Q: The target is the 16S rRNA processing protein RimM from Bacillota, and the binder is a nanobody.

Target sequence: MSLQILRPVTIKARVTESLKARLTAELNAAIKQLDDEMAELESQVKRAQLTATISPQQQLQLHQLVEQERAVRAEKKAQLQEEIRRVQALPLGAEVVQGTIQATATVKVGDSLDALMTAEIVVEDGKVIEIRGEV

Starting design: QWQLVESGGGLVQAGGSLRLSCTASGFPVSIALTGWYRQTAGNEREWVAFINPSGSTTYADSVKGRFTISRDNAKNTVYLQMNSLKPEDTAVYYCAATVQTEVIDVTYWGQGTPVTVSS

Folding the sequences together gives this model.
Amino acid sequence: MSLQILRPVTIKARVTESLKARLTAELNAAIKQLDDEMAELESQVKRAQLTATISPQQQLQLHQLVEQERAVRAEKKAQLQEEIRRVQALPLGAEVVQGTIQATATVKVGDSLDALMTAEIVVEDGKVIEIRGEV
Amino acid sequence: QWQLVESGGGLVQAGGSLRLSCTASGFPVSIALTGWYRQTAGNEREWVAFINPSGSTTYADSVKGRFTISRDNAKNTVYLQMNSLKPEDTAVYYCAATVQTEVIDVTYWGQGTPVTVSS
């Protein structure tokens, strides 16, 4: 007797120069998002200062908010810049984990459940190049 | 740069034992999902054993009870103790480590260490 089930399959991408370029572009887009958010905050604060009577205490609070938000974003940006360096240094043949999908499998008495749950698909520039484990 | 270096492969008679070592540099093995694959000529790589950051282990059915994976964080090294070896265990053994970063998870591979089990 056999039963069809769904089980996870891990998708890994083999590192190529094309993959490095795509990952770098995604990280740069995340950096740009941080810069855009900071520019919008500064614009909102400048507009508030021009259109409202703001006490010295309120001006200090706005300054502290802006500097706190700048410091948080500077730290995140530095982390993303380090990730770009790591991506550029990835050896060809390393594999980036892209996530999991669900795939069918036929299960029979005696089958290894661990083997069914550890299947991997390796892609290279959009093409499947290797399948590992019981599929 | 981040590297894995395997050692401990060689020729052994059936029923014998070998201990494979995988030493990481550039990152601590304690944060990685680390383990072993093996590959015979003309076949795809086969998963063998893994140890996750918490220390939990998982084994392929073909090696359960015979192989033990362990980790020494002070030496930044993962071991595969292979006992009761059979001719079908003959393969090139590869260490692999999957390291999660802030943005991506990457699997790094060692160069492979050949193991031959003679009957």

How does this design sit on the target?

A: Its placement is uncertain, so no contacts can be assigned. All structures and changes in binding here are computed, not measured. Residues are numbered sequentially along each chain, not by an antibody scheme.

Q: Can I104T with V106I, both in CDR3, be regarded as beneficial?

A: No, the pair is predicted to be detrimental. It makes binder position 104 smaller and more polar and slightly enlarges 106. Neither design has a reliable pose, so contacts cannot explain the result. The starting design stays.

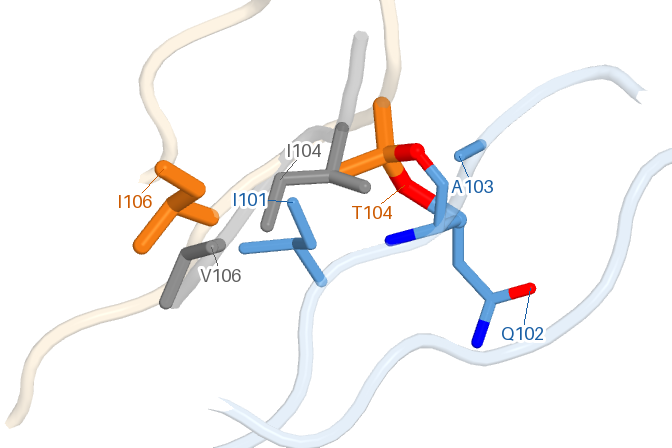
I104T and V106I near target Ile101, Gln102 and Ala103, with the old binder laid onto the new pose, old side chains gray, new ones orange and target residues blue. Here and below, any dashes link polar atoms that lie close in one sampled model; the text counts only contacts that most of the models share.

Q: If we make T58A in CDR2 and V106W in CDR3, do we lose affinity?

A: Yes, predicted affinity falls. The binder loses a hydroxyl and gains a bulky ring, but its placement is still unresolved and neither mutation can be singled out. Both are dropped.

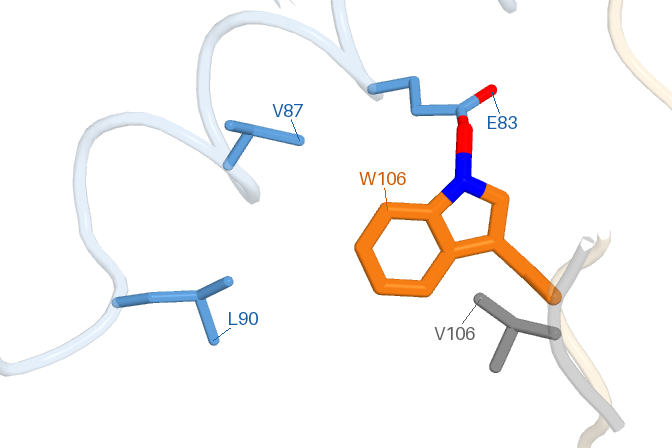
V106W near target Glu83, Val87 and Leu90, with the old binder laid onto the new pose.

Q: Is the T101G variant going to bind worse?

A: No, it is predicted to bind better, and becomes the best design so far. It has a defined pose, with CDR3 running along the target strand at Glu95 and Val97 and reaching the helix bearing Glu83. Binder Gly101 only grazes target Glu83 and Arg86, so the benefit may come from removing a branched side chain or letting the loop bend more freely.

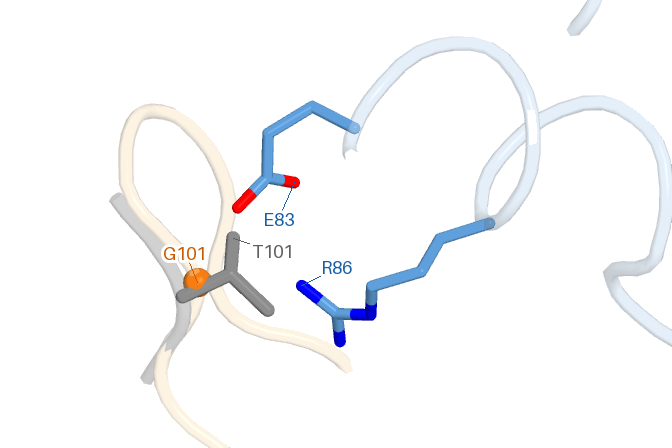
T101G beside target Glu83 and Arg86.

Q: How would binding shift if CDR3 took on V99Q and V106K?

A: It would likely weaken greatly, so neither is kept. Binder Val99 brushes target Arg86 and binder Val106 rests against target Leu90, whereas the variant cannot be placed reliably. Lysine would put a charge against that leucine, a plausible cost, though the glutamine may also contribute.

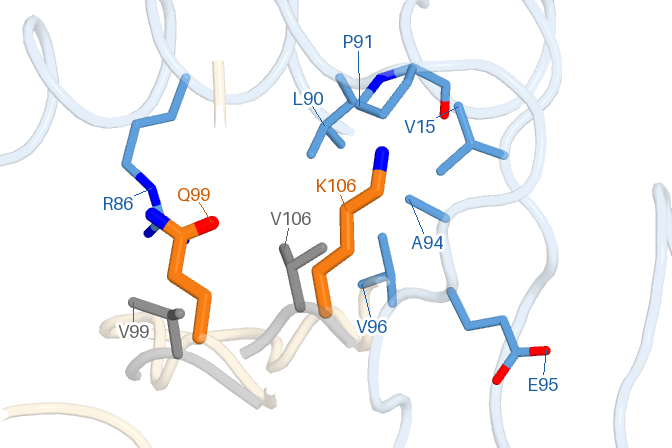
V99Q and V106K overlaid on the earlier pose, near target Arg86, Leu90 and Val96.

Q: Can G101Y with V106N be counted as a benefit?

A: No, the prediction is far worse, with no clear pose, and the pair is dropped. Tyrosine may crowd the spot where glycine skirts target Glu83 and Arg86, while asparagine would offer target Leu90 a polar amide in place of a hydrophobic partner.

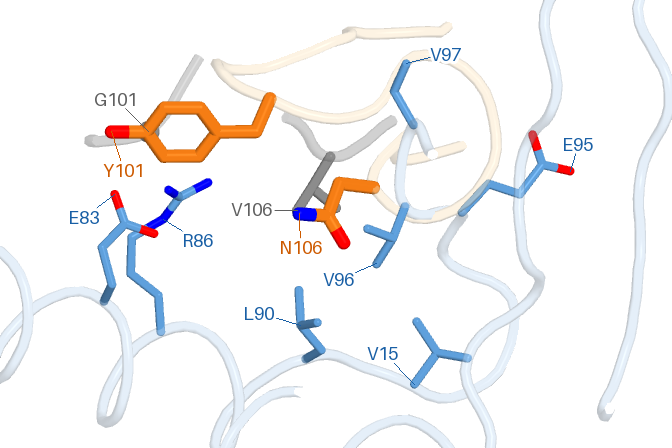
G101Y and V106N overlaid on the earlier pose, near target Glu83, Arg86 and Leu90.

Q: Do we lose affinity with E102S and V103N in CDR3?

A: Yes, predicted affinity falls steeply, and neither is kept. Binder Glu102 lies against target Gln79 and Glu83, with a backbone hydrogen bond to the latter, and binder Val103 meets target Leu27. The variant has no settled placement. Shortening one side chain and making the other polar may undo that packing.

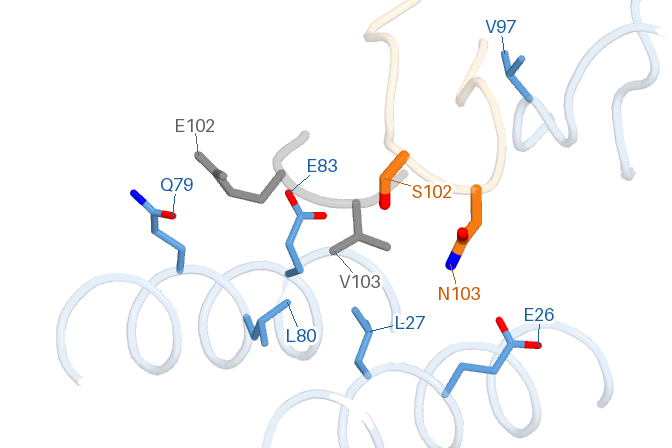
E102S and V103N overlaid on the earlier pose, near target Leu27, Gln79 and Glu83.

Q: Is T58A on its own going to bind worse?

A: No, about equally in the prediction. Binder Thr58 has no consistent contact, while alanine there touches target Asp114. Binder Phe50 gains packing against target Thr118, and the binder's Val103 backbone bonds to target Glu83, but binder Trp47 loses its hydrogen bond to target Thr118. These shifts may cancel, and threonine stays.

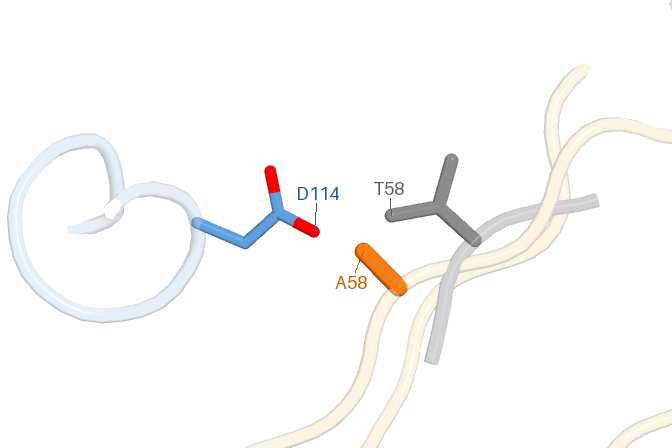
T58A beside target Asp114.

Q: How would binding shift with E102W?

A: It would likely weaken sharply, so it is dropped. The glutamate's contacts with target Gln79 and Glu83 give way to an uncertain pose. Tryptophan's double ring may be too large for this spot against the helix.

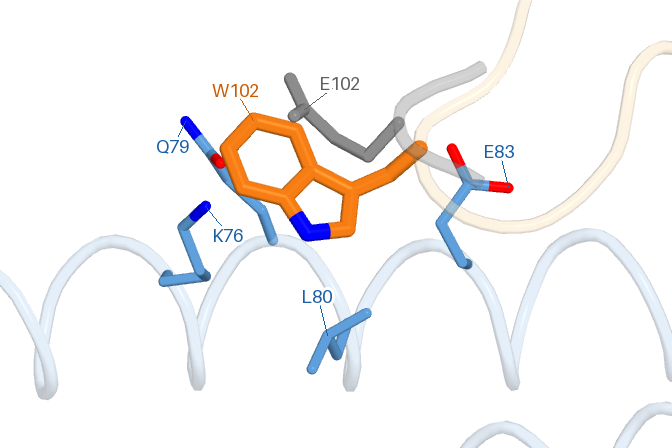
E102W overlaid on the earlier pose, near target Lys76, Gln79, Leu80 and Glu83.

Q: Can G101S with I104M be regarded as beneficial?

A: No, the pair is predicted to be inconsequential and is not carried forward. Serine, like glycine, just brushes target Glu83 and Arg86. Binder Ile104 contacts target Leu23 and Val96, while methionine reaches target Arg86, Val87, Leu90 and Val96. Binder Glu102, however, loses its packing and backbone hydrogen bond on the helix, which may offset that wider reach.

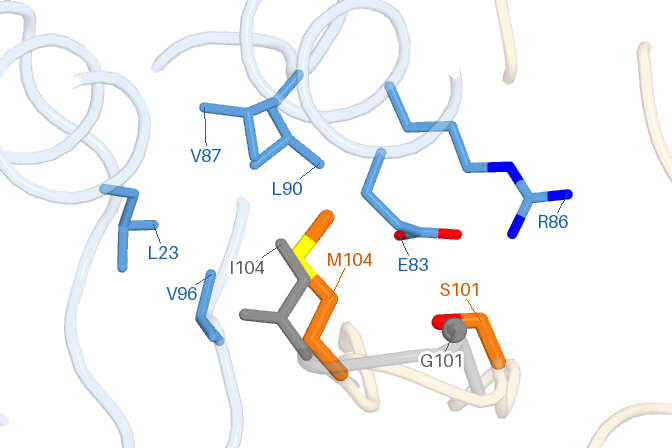
G101S and I104M among target Leu23, Glu83, Arg86, Val87, Leu90 and Val96.

Q: If we make D105S and Y108D in CDR3, do we lose affinity?

A: Yes, predicted affinity falls a long way, and both are discarded. Binder Asp105 lies against target Val97, hydrogen bonded backbone to backbone, and binder Tyr108 covers target Leu90 and Pro91. The variant lacks a dependable pose. Serine could in principle keep the backbone bond, so the lost ring is a suspect, but this trial cannot separate the two.

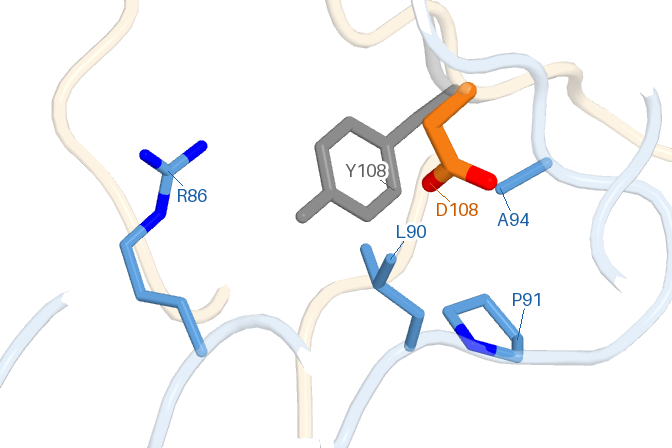
Y108D overlaid on the earlier pose, near target Leu90 and Pro91.

Q: Is the variant with D105P and V106I going to bind worse?

A: Yes, far worse by prediction, with no clear placement, so it is set aside. Proline lacks a backbone NH and restricts the chain, which could break the pairing with target Val97. Isoleucine also adds bulk where binder Val106 meets target Leu90.

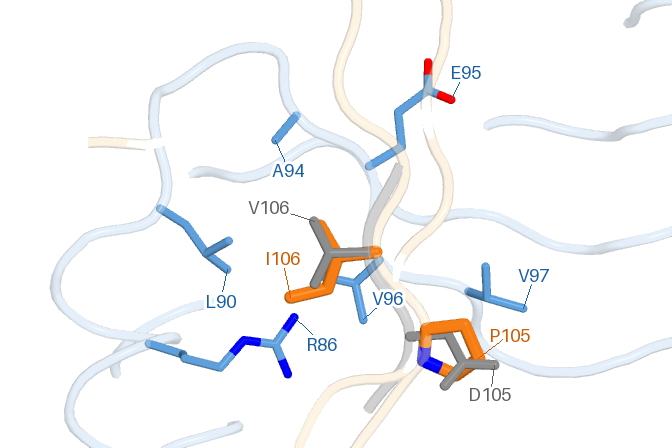
D105P and V106I overlaid on the earlier pose, near target Leu90, Val96 and Val97.

Q: How would binding shift with Y59R in CDR2 and T107R in CDR3?

A: It would likely weaken greatly, and neither is kept. Binder Tyr59 only skims target Asp114, but binder Thr107 hydrogen bonds to target Lys12 and pairs with the backbone of target Glu95. The variant's pose is unresolved. Arginine at 107 might be repelled by that lysine.

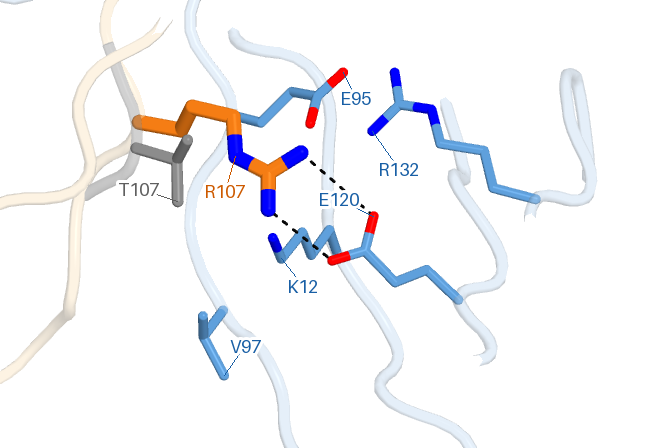
T107R near target Lys12, Glu95, Val97, Glu120 and Arg132.

Q: Can N52R in CDR2 with D105A be regarded as beneficial?

A: Yes, the predicted benefit is large, and both join T101G in the best design so far. Binder position 52 has no stable contact before or after, and Ala105 keeps the packing and backbone bond with target Val97. The backbones of binder Val103 and Ile104 gain hydrogen bonds to target Glu83, and Ile104 replaces binder Glu102 in packing against it. Binder Trp47 loses its hydrogen bond to target Thr118. Removing a negative charge may help the loop settle near that glutamate, but neither mutation is tested alone.

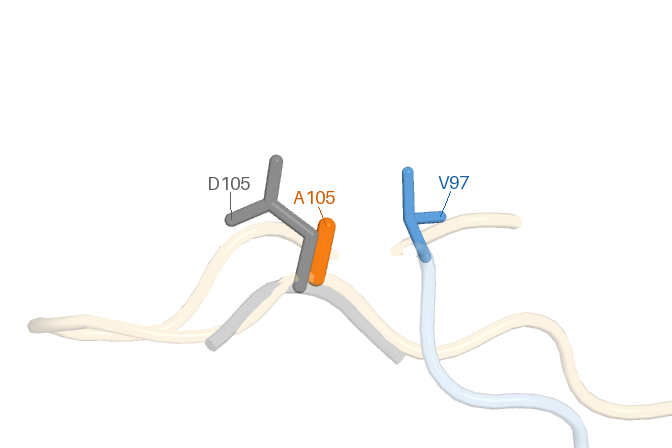
D105A beside target Val97.

Q: If we make I104H, do we lose affinity?

A: Yes, predicted affinity falls heavily, so isoleucine stays. Binder Ile104 presses against target Glu83 and bonds to it through the backbone, while the histidine variant has no reliable pose. A flat, polar ring probably suits this spot less well than an aliphatic chain.

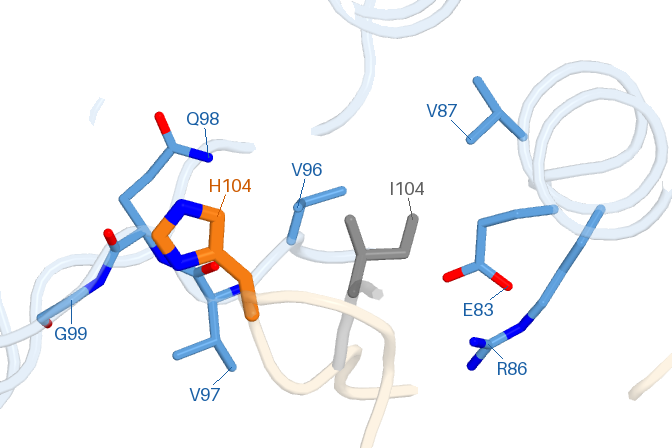
I104H overlaid on the earlier pose, near target Glu83, Val87 and Val96.

Q: Is the Y108S variant going to bind worse?

A: Yes, it is expected to bind far worse and is dropped. Serine removes the ring that covers target Leu90 and Pro91, and the placement becomes uncertain. Together with the trial containing Y108D, this suggests that the patch needs a broad hydrophobic face.

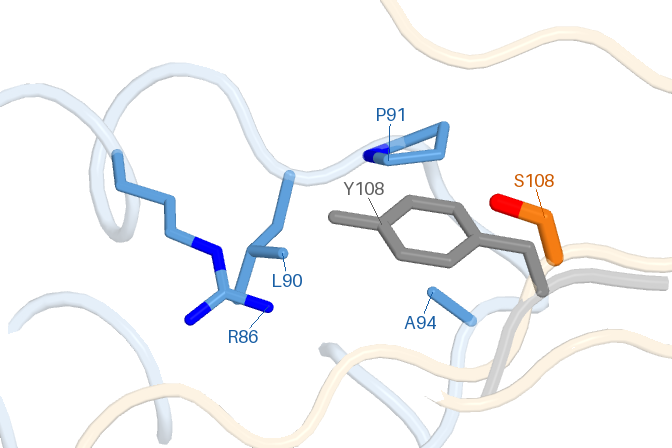
Y108S overlaid on the earlier pose, near target Leu90 and Pro91.

Q: How would binding shift if the binder took on E102F?

A: It would probably strengthen, and this becomes the best design so far. Glutamate here leans on target Gln79, whereas phenylalanine spans target Lys76, Gln79 and Leu80 and keeps the backbone bond to target Glu83. Binder Val103 gives up its contact with target Leu27. A single ring seems to fit the helix's nonpolar surface where tryptophan, tried in an earlier design, may be too bulky.

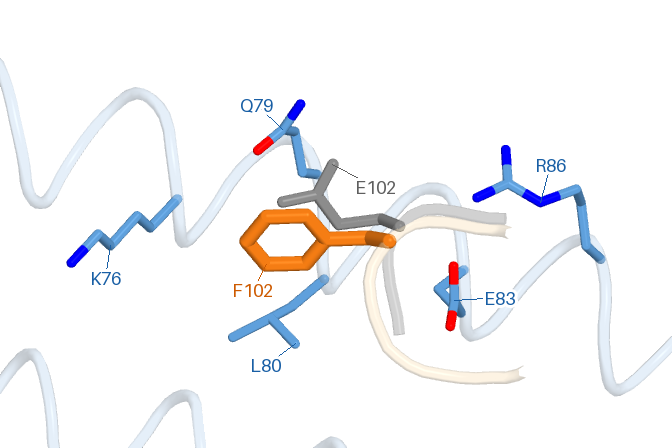
E102F beside target Lys76, Gln79, Leu80 and Glu83.

Q: Can T98Y with F102R, both in CDR3, be counted as a benefit?

A: No, the pair is predicted to be strongly detrimental and is not kept. Binder Thr98 lightly touches target Lys12 and Val97, while tyrosine finds no lasting contact. The pose shifts: binder Arg102 retains target Leu80 and the backbone bond to Glu83, but trades target Lys76 and Gln79 for Leu27 and Ala30. Binder Trp2 and Val103 gain contacts, while binder Trp47 and Thr58 leave target Thr118 and Asp114. Either mutation could drive the move.

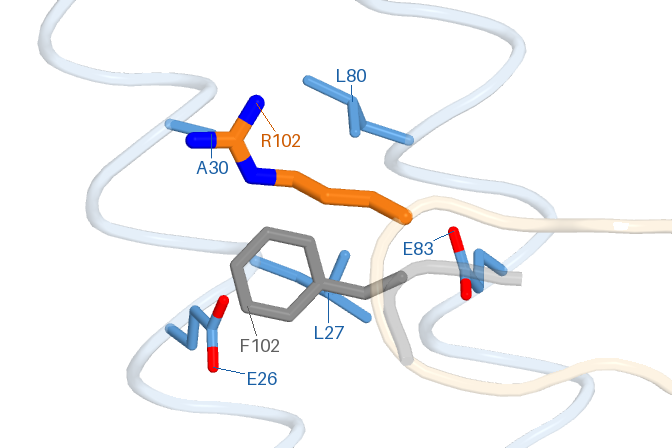
F102R near target Leu27, Ala30, Leu80 and Glu83, with the old binder laid onto the new pose.

Q: Do we lose affinity with G101E and A105Y?

A: Yes, predicted affinity drops sharply, the pose is indeterminate, and both are discarded. Glutamate would bring a like charge near target Glu83, and tyrosine might crowd the backbone pairing at target Val97.

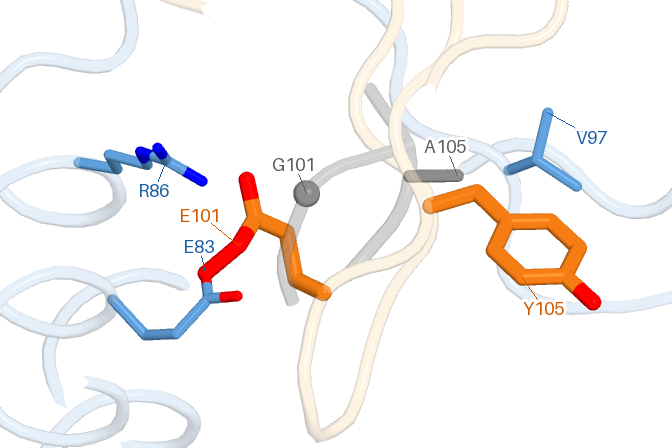
G101E and A105Y near target Glu83, Arg86 and Val97.

Q: Which design ranks best overall?

A: The one carrying N52R, T101G, E102F and D105A, which is predicted to bind far better than the start.

Final design: QWQLVESGGGLVQAGGSLRLSCTASGFPVSIALTGWYRQTAGNEREWVAFIRPSGSTTYADSVKGRFTISRDNAKNTVYLQMNSLKPEDTAVYYCAATVQGFVIAVTYWGQGTPVTVSS

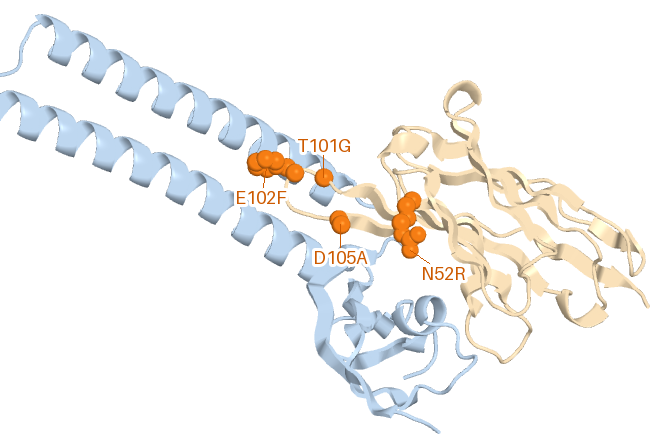
The final complex, with the target pale blue, the binder pale orange and side chains that differ from the start as orange spheres.

Q: What does this target want from a binder?

A: The predictions favor a CDR3 anchored through its backbone. Binder residues 102 to 104 hydrogen bond to target Glu83, while binder Ala105 and Thr107 pair with target Val97 and Glu95. The framework adds support, including Trp47 against target Ala115 and Thr118, and Trp109 against target Glu95 and Arg132.

Along the binder's loop, they favor a small residue at 101, phenylalanine at 102 and an aliphatic side chain at 104, near target Leu23 and Leu27. Alanine at 105 is favored in company with Arg52. Binder Val106 and Tyr108 suit the patch around target Leu90, and binder Thr107 suits target Lys12.

They disfavor tryptophan at 102, histidine at 104 and losing the ring at 108. Less certainly, since these come only in pairs, they also disfavor large residues at 101, proline or tyrosine at 105, replacing the valine at 106, and arginine at 102 or 107.